User: The target is ferrous iron transport protein A from Bacillota: MILTIAPVGVPLKIVHIRGKDSQQKQLANMGFVLDAELRIVNEMMGNLIISIKGCRVAIGKDLANRIKVEII
The starting antibody Fv is: VH: QVQLVQSGAEVKKPGESVKVSCKASGYGFTDLFTHWVRQAPGQGLEWMGWIDPGDGETQYNEKFKGRVTITADKSTSTAYMELSSLRSEDTAVYYCARYGLGKAYWGQGTTVTVSS VL: DIQMTQSPSSLSASVGDRVTITCKASQNIKILLAWYQQKPGKAPKLLISSASILASGVPSRFSGSGSGTDFTLTISSLQPEDFATYFCQQYESESFTFGQGTKVEIK

Folding the sequences together gives this model.
Amino acid sequence: MILTIAPVGVPLKIVHIRGKDSQQKQLANMGFVLDAELRIVNEMMGNLIISIKGCRVAIGKDLANRIKVEII
Amino acid sequence: QVQLVQSGAEVKKPGESVKVSCKASGYGFTDLFTHWVRQAPGQGLEWMGWIDPGDGETQYNEKFKGRVTITADKSTSTAYMELSSLRSEDTAVYYCARYGLGKAYWGQGTTVTVSS
Amino acid sequence: DIQMTQSPSSLSASVGDRVTITCKASQNIKILLAWYQQKPGKAPKLLISSASILASGVPSRFSGSGSGTDFTLTISSLQPEDFATYFCQQYESESFTFGQGTKVEIK
């Protein structure tokens, strides 16, 4: 499923990221890489607040739409 | 917050094409995928495909592959679904839908009637 | 595709009755199931997401349960405004699929 419709607070794993190399590098610098584990904490002002790698990260929904996840 | 307003009813002949519009109002046209779902009279819901309006990526139900084209215009916050080579079994109400976290937004539906 | 099968196809019940509708997925969809209510001439309305999470503004007489392949929508005390067709939908895959629907008629 695409990250923007995933259940809040449920452990998720990234299984695919689409986009150009520059967008994938931007996502990788924020910790969004294949097999990374994350949870949606909240939605705020058109952003998702994500718990990933022990940090909280804000990501725009337009970028989050490129991330495919599965429930762990 | 999000409203989806679709174009009006259409009457078509077999072999023609139809293009249905879905205008989103509110923030974030690129925040959510737009899906197209149809419902034949007295029948269930059938998913046709989606578009990511941010990059134009699409996926289609294999049943409609080669006949359906979904597009988006960011400047007007409008998604389109075009169905070609119409048949009588394409007579249905066509919905656009957008899904968020625990939310679903549906257009009012567009009736397309295909009769000879 | 993931096939969704609902039971029953239709039912008649009286106001105040407990109504139970089931939905079966052809493969494990975990909790990624939604329930919709559709009245004649209207678009579907979301009732339940993630198998059991009530959508905003939906009366508490609606509840959902299940995981994996077997899911249930329950209306604890049927009201006259609950006359509608109910659909389940999976969203585990990006290619959504819907159950065939259950028509609920009020006696």
């Amino acid at each position: 499923m695409i990250l923007t419709i995933a259940p809040v607070g449920v452990p998720l794993k990234i299984v695919h990221i689409r986009g150009k190399d520059s967008q994938q590098k931007q996502l990788a610098n924020m910790g969004f890489v294949l097999d990374a584990e994350l949870r949606i904490v909240n939605e705020m002002m058109g952003n998702l607040i994500i718990s990933i790698k022990g940090c909280r990260v804000a990501i725009g929904k337009d970028l989050a739409n490129r991330i495919k996840v599965e429930i762990i | 917050q999000v409203q989806l307003v679709q174009s009006g009813a259409e009457v078509k002949k077999p072999g023609e094409s139809v293009k249905v519009s879905c205008k989103a109002s509110g923030y974030g046209f690129t925040d959510l995928f737009t899906h197209w779902v149809r419902q034949a009279p007295g029948q269930g819901l059938e998913w046709m495909g989606w578009i990511d309006p941010g990059d134009g990526e699409t996926q289609y139900n294999e049943k409609f592959k080669g006949r359906v084209t979904i597009t988006a215009d960011k400047s007007t916050s409008t998604a389109y679904m075009e169905l070609s080579s119409l048949r009588s079994e394409d007579t249905a109400v066509y919905y656009c839908a957008r899904y968020g976290l625990g939310k679903a937004y549906w257009g009012q539906g567009t009736t397309v009637t295909v009769s000879s | 595709d993931i096939q969704m099968t609902q039971s029953p196809s239709s039912l008649s019940a009286s106001v105040g009755d407990r109504v139970t509708i089931t939905c079966k997925a052809s493969q494990n969809i975990k909790i990624l199931l939604a329930w919709y209510q559709q009245k004649p001439g209207k678009a579907p309305k979301l009732l339940i997401s993630s198998a059991s999470i009530l959508a905003s503004g939906v009366p508490s007489r609606f509840s959902g349960s299940g995981s994996g392949t077997d899911f249930t929508l329950t209306i604890s005390s049927l009201q006259p405004e609950d006359f509608a067709t109910y659909f389940c939908q999976q969203y585990e895959s990006e290619s959504f699929t819907f159950g065939q629907g259950t028509k609920v008629e009020i006696k």
Where do they meet?

Reply: All structures and outcomes here are computed, with effects judged by comparing modelled interfaces, not by measurement. H: and L: mark the antibody's heavy and light chains, each numbered sequentially; unprefixed residues are the target's.

In CDR-H2, H:D52 and H:D55 pair with basic R18, and H:D55 also with R66. The CDR-H1 backbone hydrogen-bonds to helical N65. H:L101 in CDR-H3 nestles against T4, I5, V8, I40 and L48, while the light chain covers M1, I5, P7 and I71.

User: What does H:T30R/H:D55V/L:Y91N do in the opening round?

Reply: The modelled interface deteriorates sharply, leaving no reliable pose. Originally H:T30 bonds to N65, H:D55 pairs with R18 and R66, and L:Y91 rests on I5. Removing an acid and adding arginine near a basic patch may contribute.

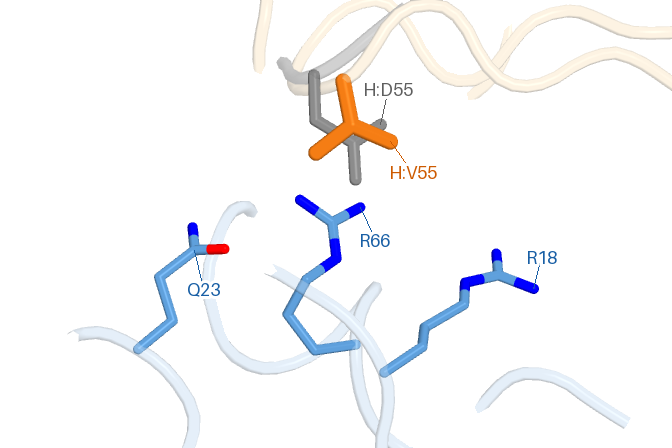
H:D55V near R18, Q23 and R66, with the old side chain gray, the new one orange and target residues blue. Only one of the repeated predictions is pictured each time, with dashes for its possible hydrogen bonds; the text follows the consensus of the predictions, so the two can differ.

User: And H:E57W/L:E92R?

Reply: It ranks far lower than the running best, still the start. H:E57 originally lies against R18, and L:E92 grazes M1. Both replacements remove negative charge, but the binder's placement becomes too uncertain to assign new contacts.

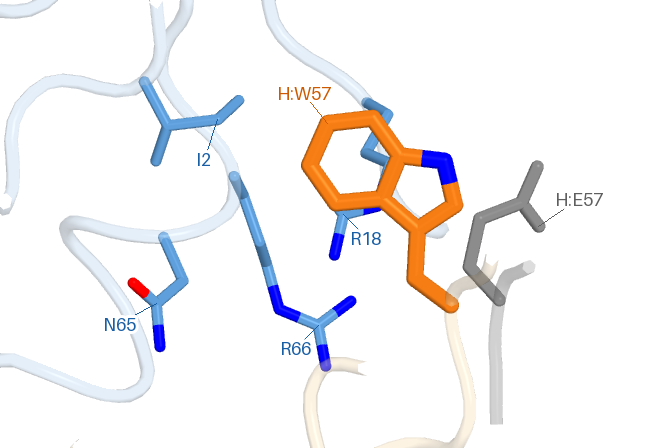
H:E57W, overlaid on the earlier pose, with I2, R18, N65 and R66.

User: How about H:D52N/L:L32A/L:F96M?

Reply: This is predicted to bind much more weakly. Neutral H:N52 loses the R18 salt bridge, although H:E57 picks one up. In CDR-L1, alanine only brushes M1 where leucine covered M1, P7 and I71, and L:M96 scarcely reaches I5. Charge pairing and nonpolar packing probably both suffer.

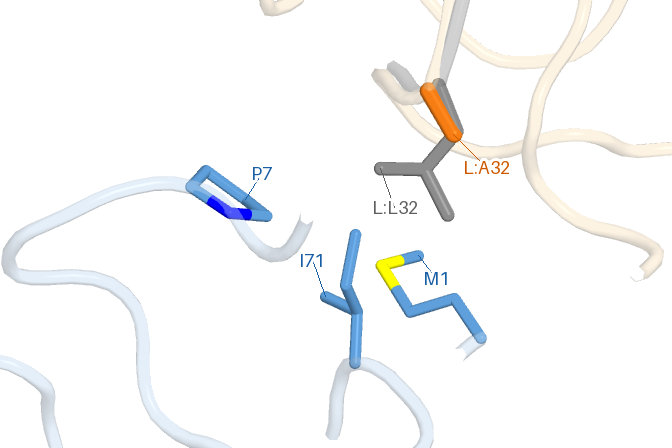
L:L32A beside M1, P7 and I71.

User: What happens with L:I31F/L:L32Y?

Reply: Predicted affinity decreases steeply, and no dependable pose emerges. Both original side chains touch I71, with L:L32 also meeting M1 and P7. Aromatic rings may be too bulky here.

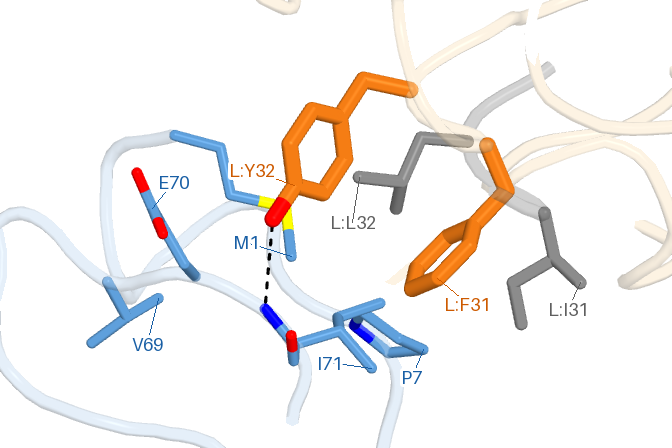
L:I31F/L:L32Y with M1, P7 and I71.

User: What about H:D31N/L:Y91W?

Reply: The pair ranks far lower. Yet H:N31 keeps the K61 contact and backbone bond to N65, L:W91 still meets I5, and H:L101 gains E43. The contacts do not explain the drop.

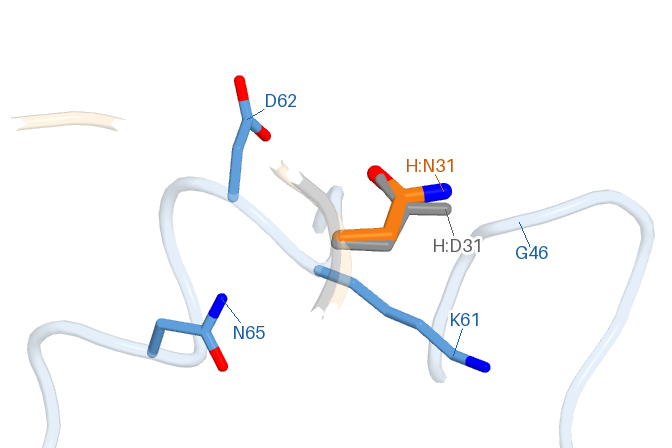
H:D31N near K61, D62 and N65.

User: And H:T30S/L:F96Y?

Reply: It is predicted to destabilize the complex greatly. H:S30 loses the N65 bond, and L:Y96, with its added hydroxyl, only skims I5. H:L101 gives up packing on T4, I5 and I40, which new hydrogen bonds to the T4 and I71 backbones apparently cannot offset.

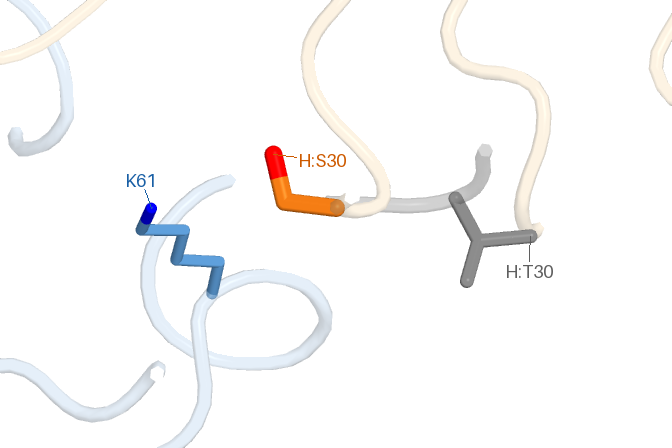
H:T30S near K61, with the old binder overlaid on the new pose.

User: How does H:D31F/H:G100F fare?

Reply: Predicted affinity decreases. H:F31 adds D62 to its contacts, and H:F100 reaches T4, E43, L48 and K61, where glycine hardly touched the target. However, H:T30 loses its N65 bond, and H:L101 trades packing on T4 and I5 for an E43 contact and a backbone bond to T4. New contacts seem to displace useful ones.

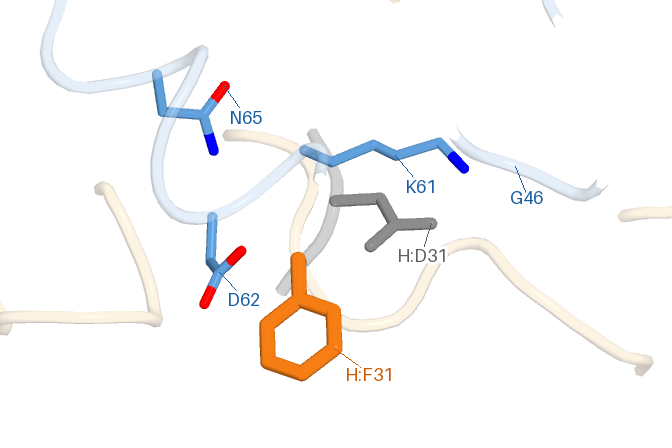
H:D31F with K61, D62 and N65.

User: What follows from H:L32H/L:S50V?

Reply: The modelled interface deteriorates badly. The original residues only graze N65 and P7, respectively, and the variant has no trustworthy pose, so the cause is unclear.

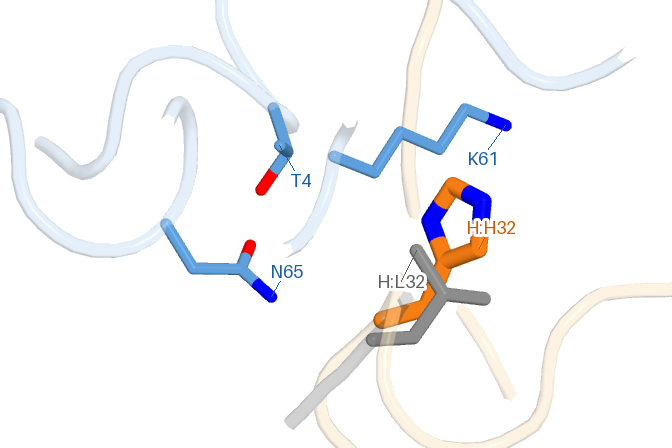
H:L32H near T4, K61 and N65.

User: And H:G100Y/H:L101N?

Reply: It ranks about level, so the start remains the running best. H:Y100 lies against T4, E43, L48 and K61 and hydrogen-bonds to E43. H:N101 swaps leucine's largely nonpolar packing for a backbone bond to T4, and H:T30 loses its N65 bond. The gains and losses plausibly cancel.

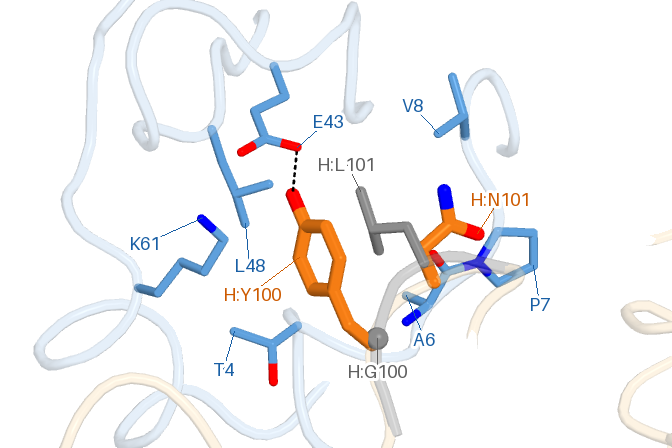
H:G100Y/H:L101N with T4, V8, E43, L48 and K61.

User: What does H:F33L/L:K30Q/L:L32S do?

Reply: It is predicted to bind far more weakly. H:L33 keeps N65 but loses I2, while L:Q30 stays on I71 and adds a bond to its backbone. Small, polar L:S32 leaves P7 and only brushes M1 and I71, echoing the alanine there.

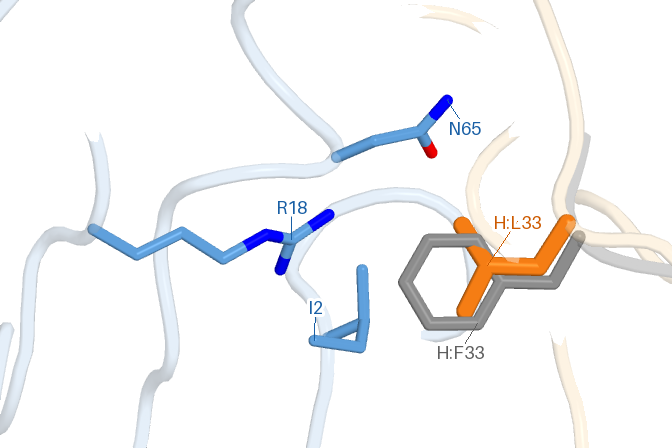
H:F33L beside I2, R18 and N65.

User: And H:F33L/H:E57D?

Reply: The modelled interface improves, making this the running best. H:L33 again keeps N65 and loses I2. H:D57 retains the R18 contact and adds a salt bridge, perhaps because the shorter side chain positions its carboxylate better. L:S50 also settles onto P7. Neither replacement is isolated, but the previous round's drop now seems more likely to come from the light chain.

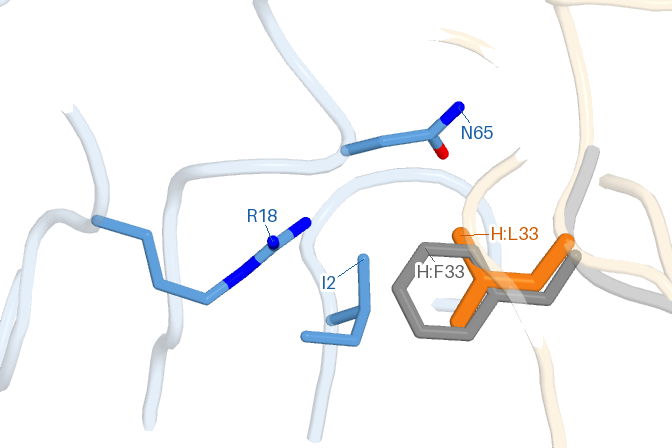
H:F33L with I2, R18 and N65.

User: On that design, what about H:D31Y/H:L101W/L:S50F?

Reply: It ranks far lower, with no credible pose. Large rings replace residues that sit against K61, the I5/V8/I40 patch and P7, respectively, so crowding is a reasonable guess.

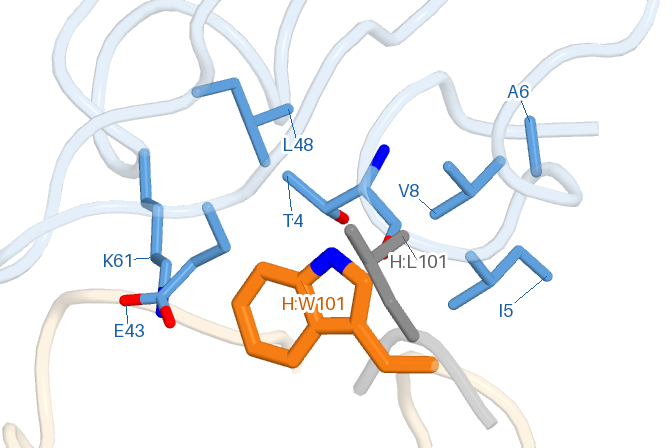
H:L101W near T4, I5, V8, E43 and L48.

User: How about H:D52S/L:E94R?

Reply: Predicted affinity decreases drastically, and the pose is unresolved. Serine cannot reproduce H:D52's salt bridge with R18, and arginine puts positive charge where L:E94 meets K68. Both plausibly spoil the electrostatic match.

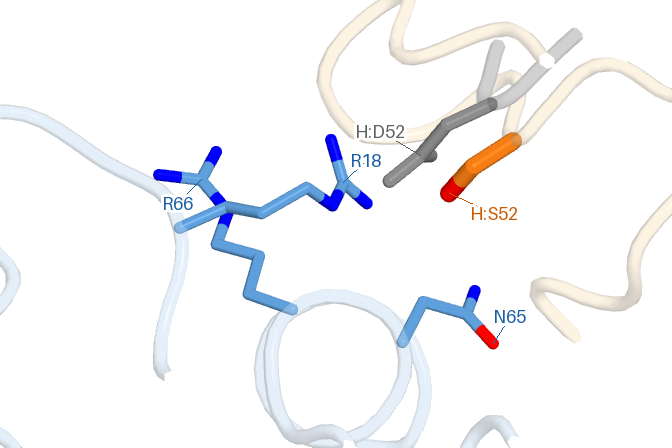
H:D52S, overlaid on the earlier pose, with R18, N65 and R66.

User: And H:D31H/H:D55R?

Reply: These are predicted to destabilize the complex severely. The pose shifts, and neither new residue holds a lasting contact, so their links to K61, N65 and R18 disappear. H:D57 also stops packing against R18. Repulsion between H:R55 and the target's arginines could contribute.

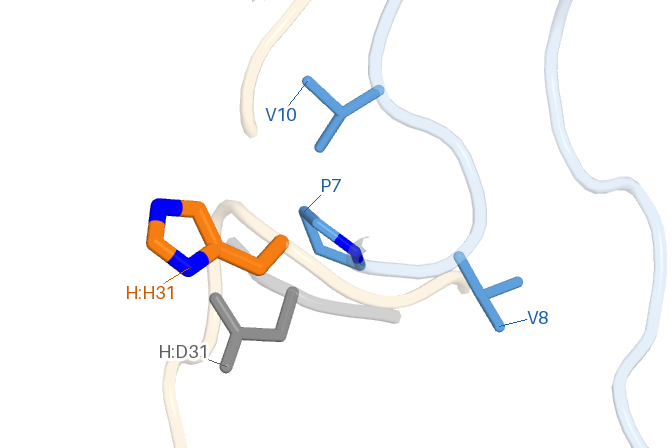
H:D31H near P7, V8 and V10, with the old binder overlaid on the new pose.

User: What comes of H:D52N/H:Y99S/L:I31P?

Reply: The modelled interface deteriorates greatly, and no pose is convincing. H:D52's charge beside R18 is removed again, H:Y99 near T4 and I5 loses its ring, and proline may distort the loop where L:I31 meets P7 and I71.

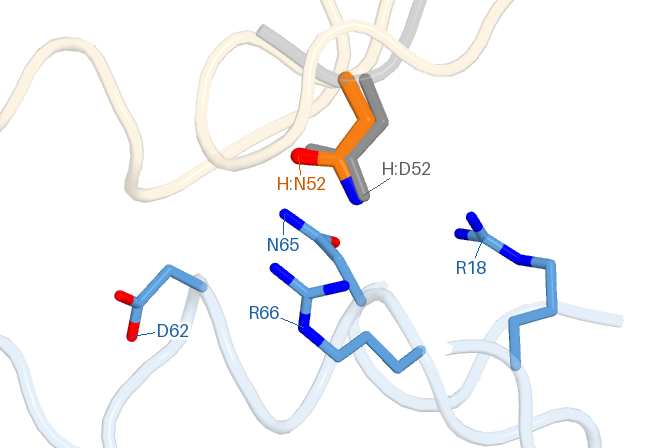
H:D52N with R18, D62, N65 and R66.

User: And H:L32I/H:L33R/L:L32I?

Reply: Much weaker binding is predicted. Both isoleucines preserve the leucines' contacts, but H:R33 leaves N65 for I2 and brings positive charge near R18. H:D31 approaches the similarly charged D62, and the CDR-H1 backbone bonds to N65 vanish. Repulsion may outweigh H:D52's new links to N65 and R66.

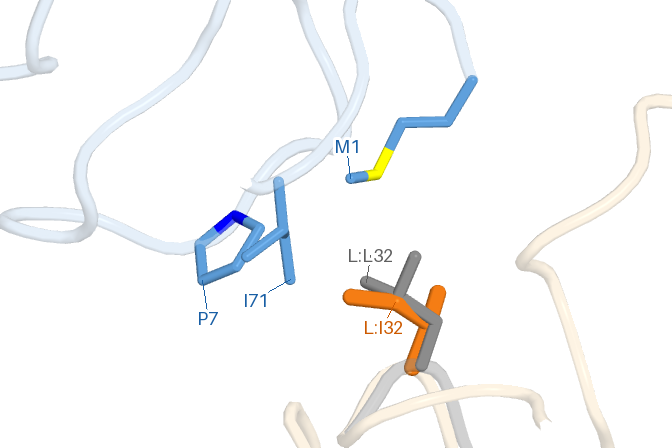
L:L32I beside M1, P7 and I71.

User: What about H:Y99F/H:L101I/L:E92N?

Reply: It ranks higher and becomes the running best. H:I101 keeps the nonpolar I5, V8 and I40 while releasing T4, E43 and L48. H:F99 still grazes T4 and I5, L:N92 still grazes M1, and L:S50 no longer packs against P7. Isoleucine's shape or the lost hydroxyl might suit this greasy patch, but the contacts offer no clear explanation.

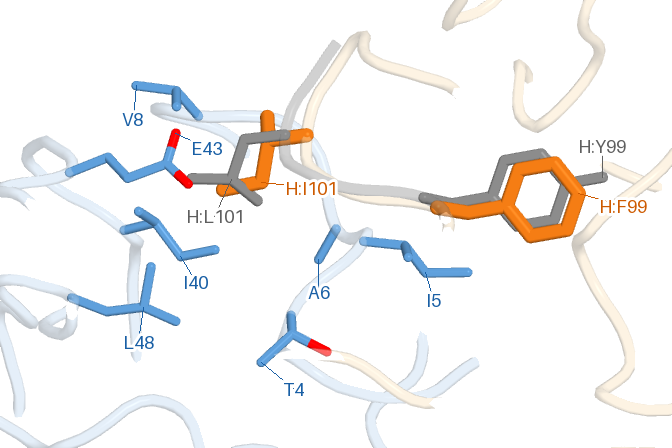
H:Y99F/H:L101I with T4, I5, V8, I40, E43 and L48.

User: Which design is best overall?

Reply: The one carrying H:F33L/H:E57D/H:Y99F/H:L101I/L:E92N, which ranks far higher than the start and has a confidently modelled interface: VH: QVQLVQSGAEVKKPGESVKVSCKASGYGFTDLLTHWVRQAPGQGLEWMGWIDPGDGDTQYNEKFKGRVTITADKSTSTAYMELSSLRSEDTAVYYCARFGIGKAYWGQGTTVTVSS VL: DIQMTQSPSSLSASVGDRVTITCKASQNIKILLAWYQQKPGKAPKLLISSASILASGVPSRFSGSGSGTDFTLTISSLQPEDFATYFCQQYNSESFTFGQGTKVEIK

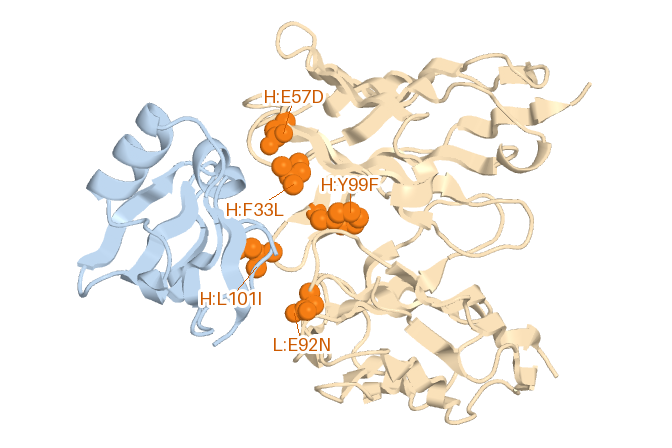
The final complex, target pale blue and binder pale orange, with side chains that differ from the start as orange spheres.

User: What does this target want from a binder?

Reply: The predictions favor short acids around its arginines: H:D52, H:D55 and H:D57 pair with R18, and H:D55 also with R66. They favor keeping the backbone bonds from H:T30 and H:D31 to N65, with H:L33 alongside.

The nonpolar surface suits an aliphatic residue such as H:I101 against I5, V8 and I40, although asparagine there breaks even when paired with H:Y100. L:Y91 and L:F96 cover I5, while medium-sized hydrophobes at L:I31 and L:L32 cover I71, with L:L32 also on M1 and P7.

The predictions disfavor removing the CDR-H2 acids, adding positive charge near R18 or K68, shrinking L:L32, and loading CDR-L1 with aromatic rings. Every round combines replacements, so these preferences are inferences, and actual binding remains unknown.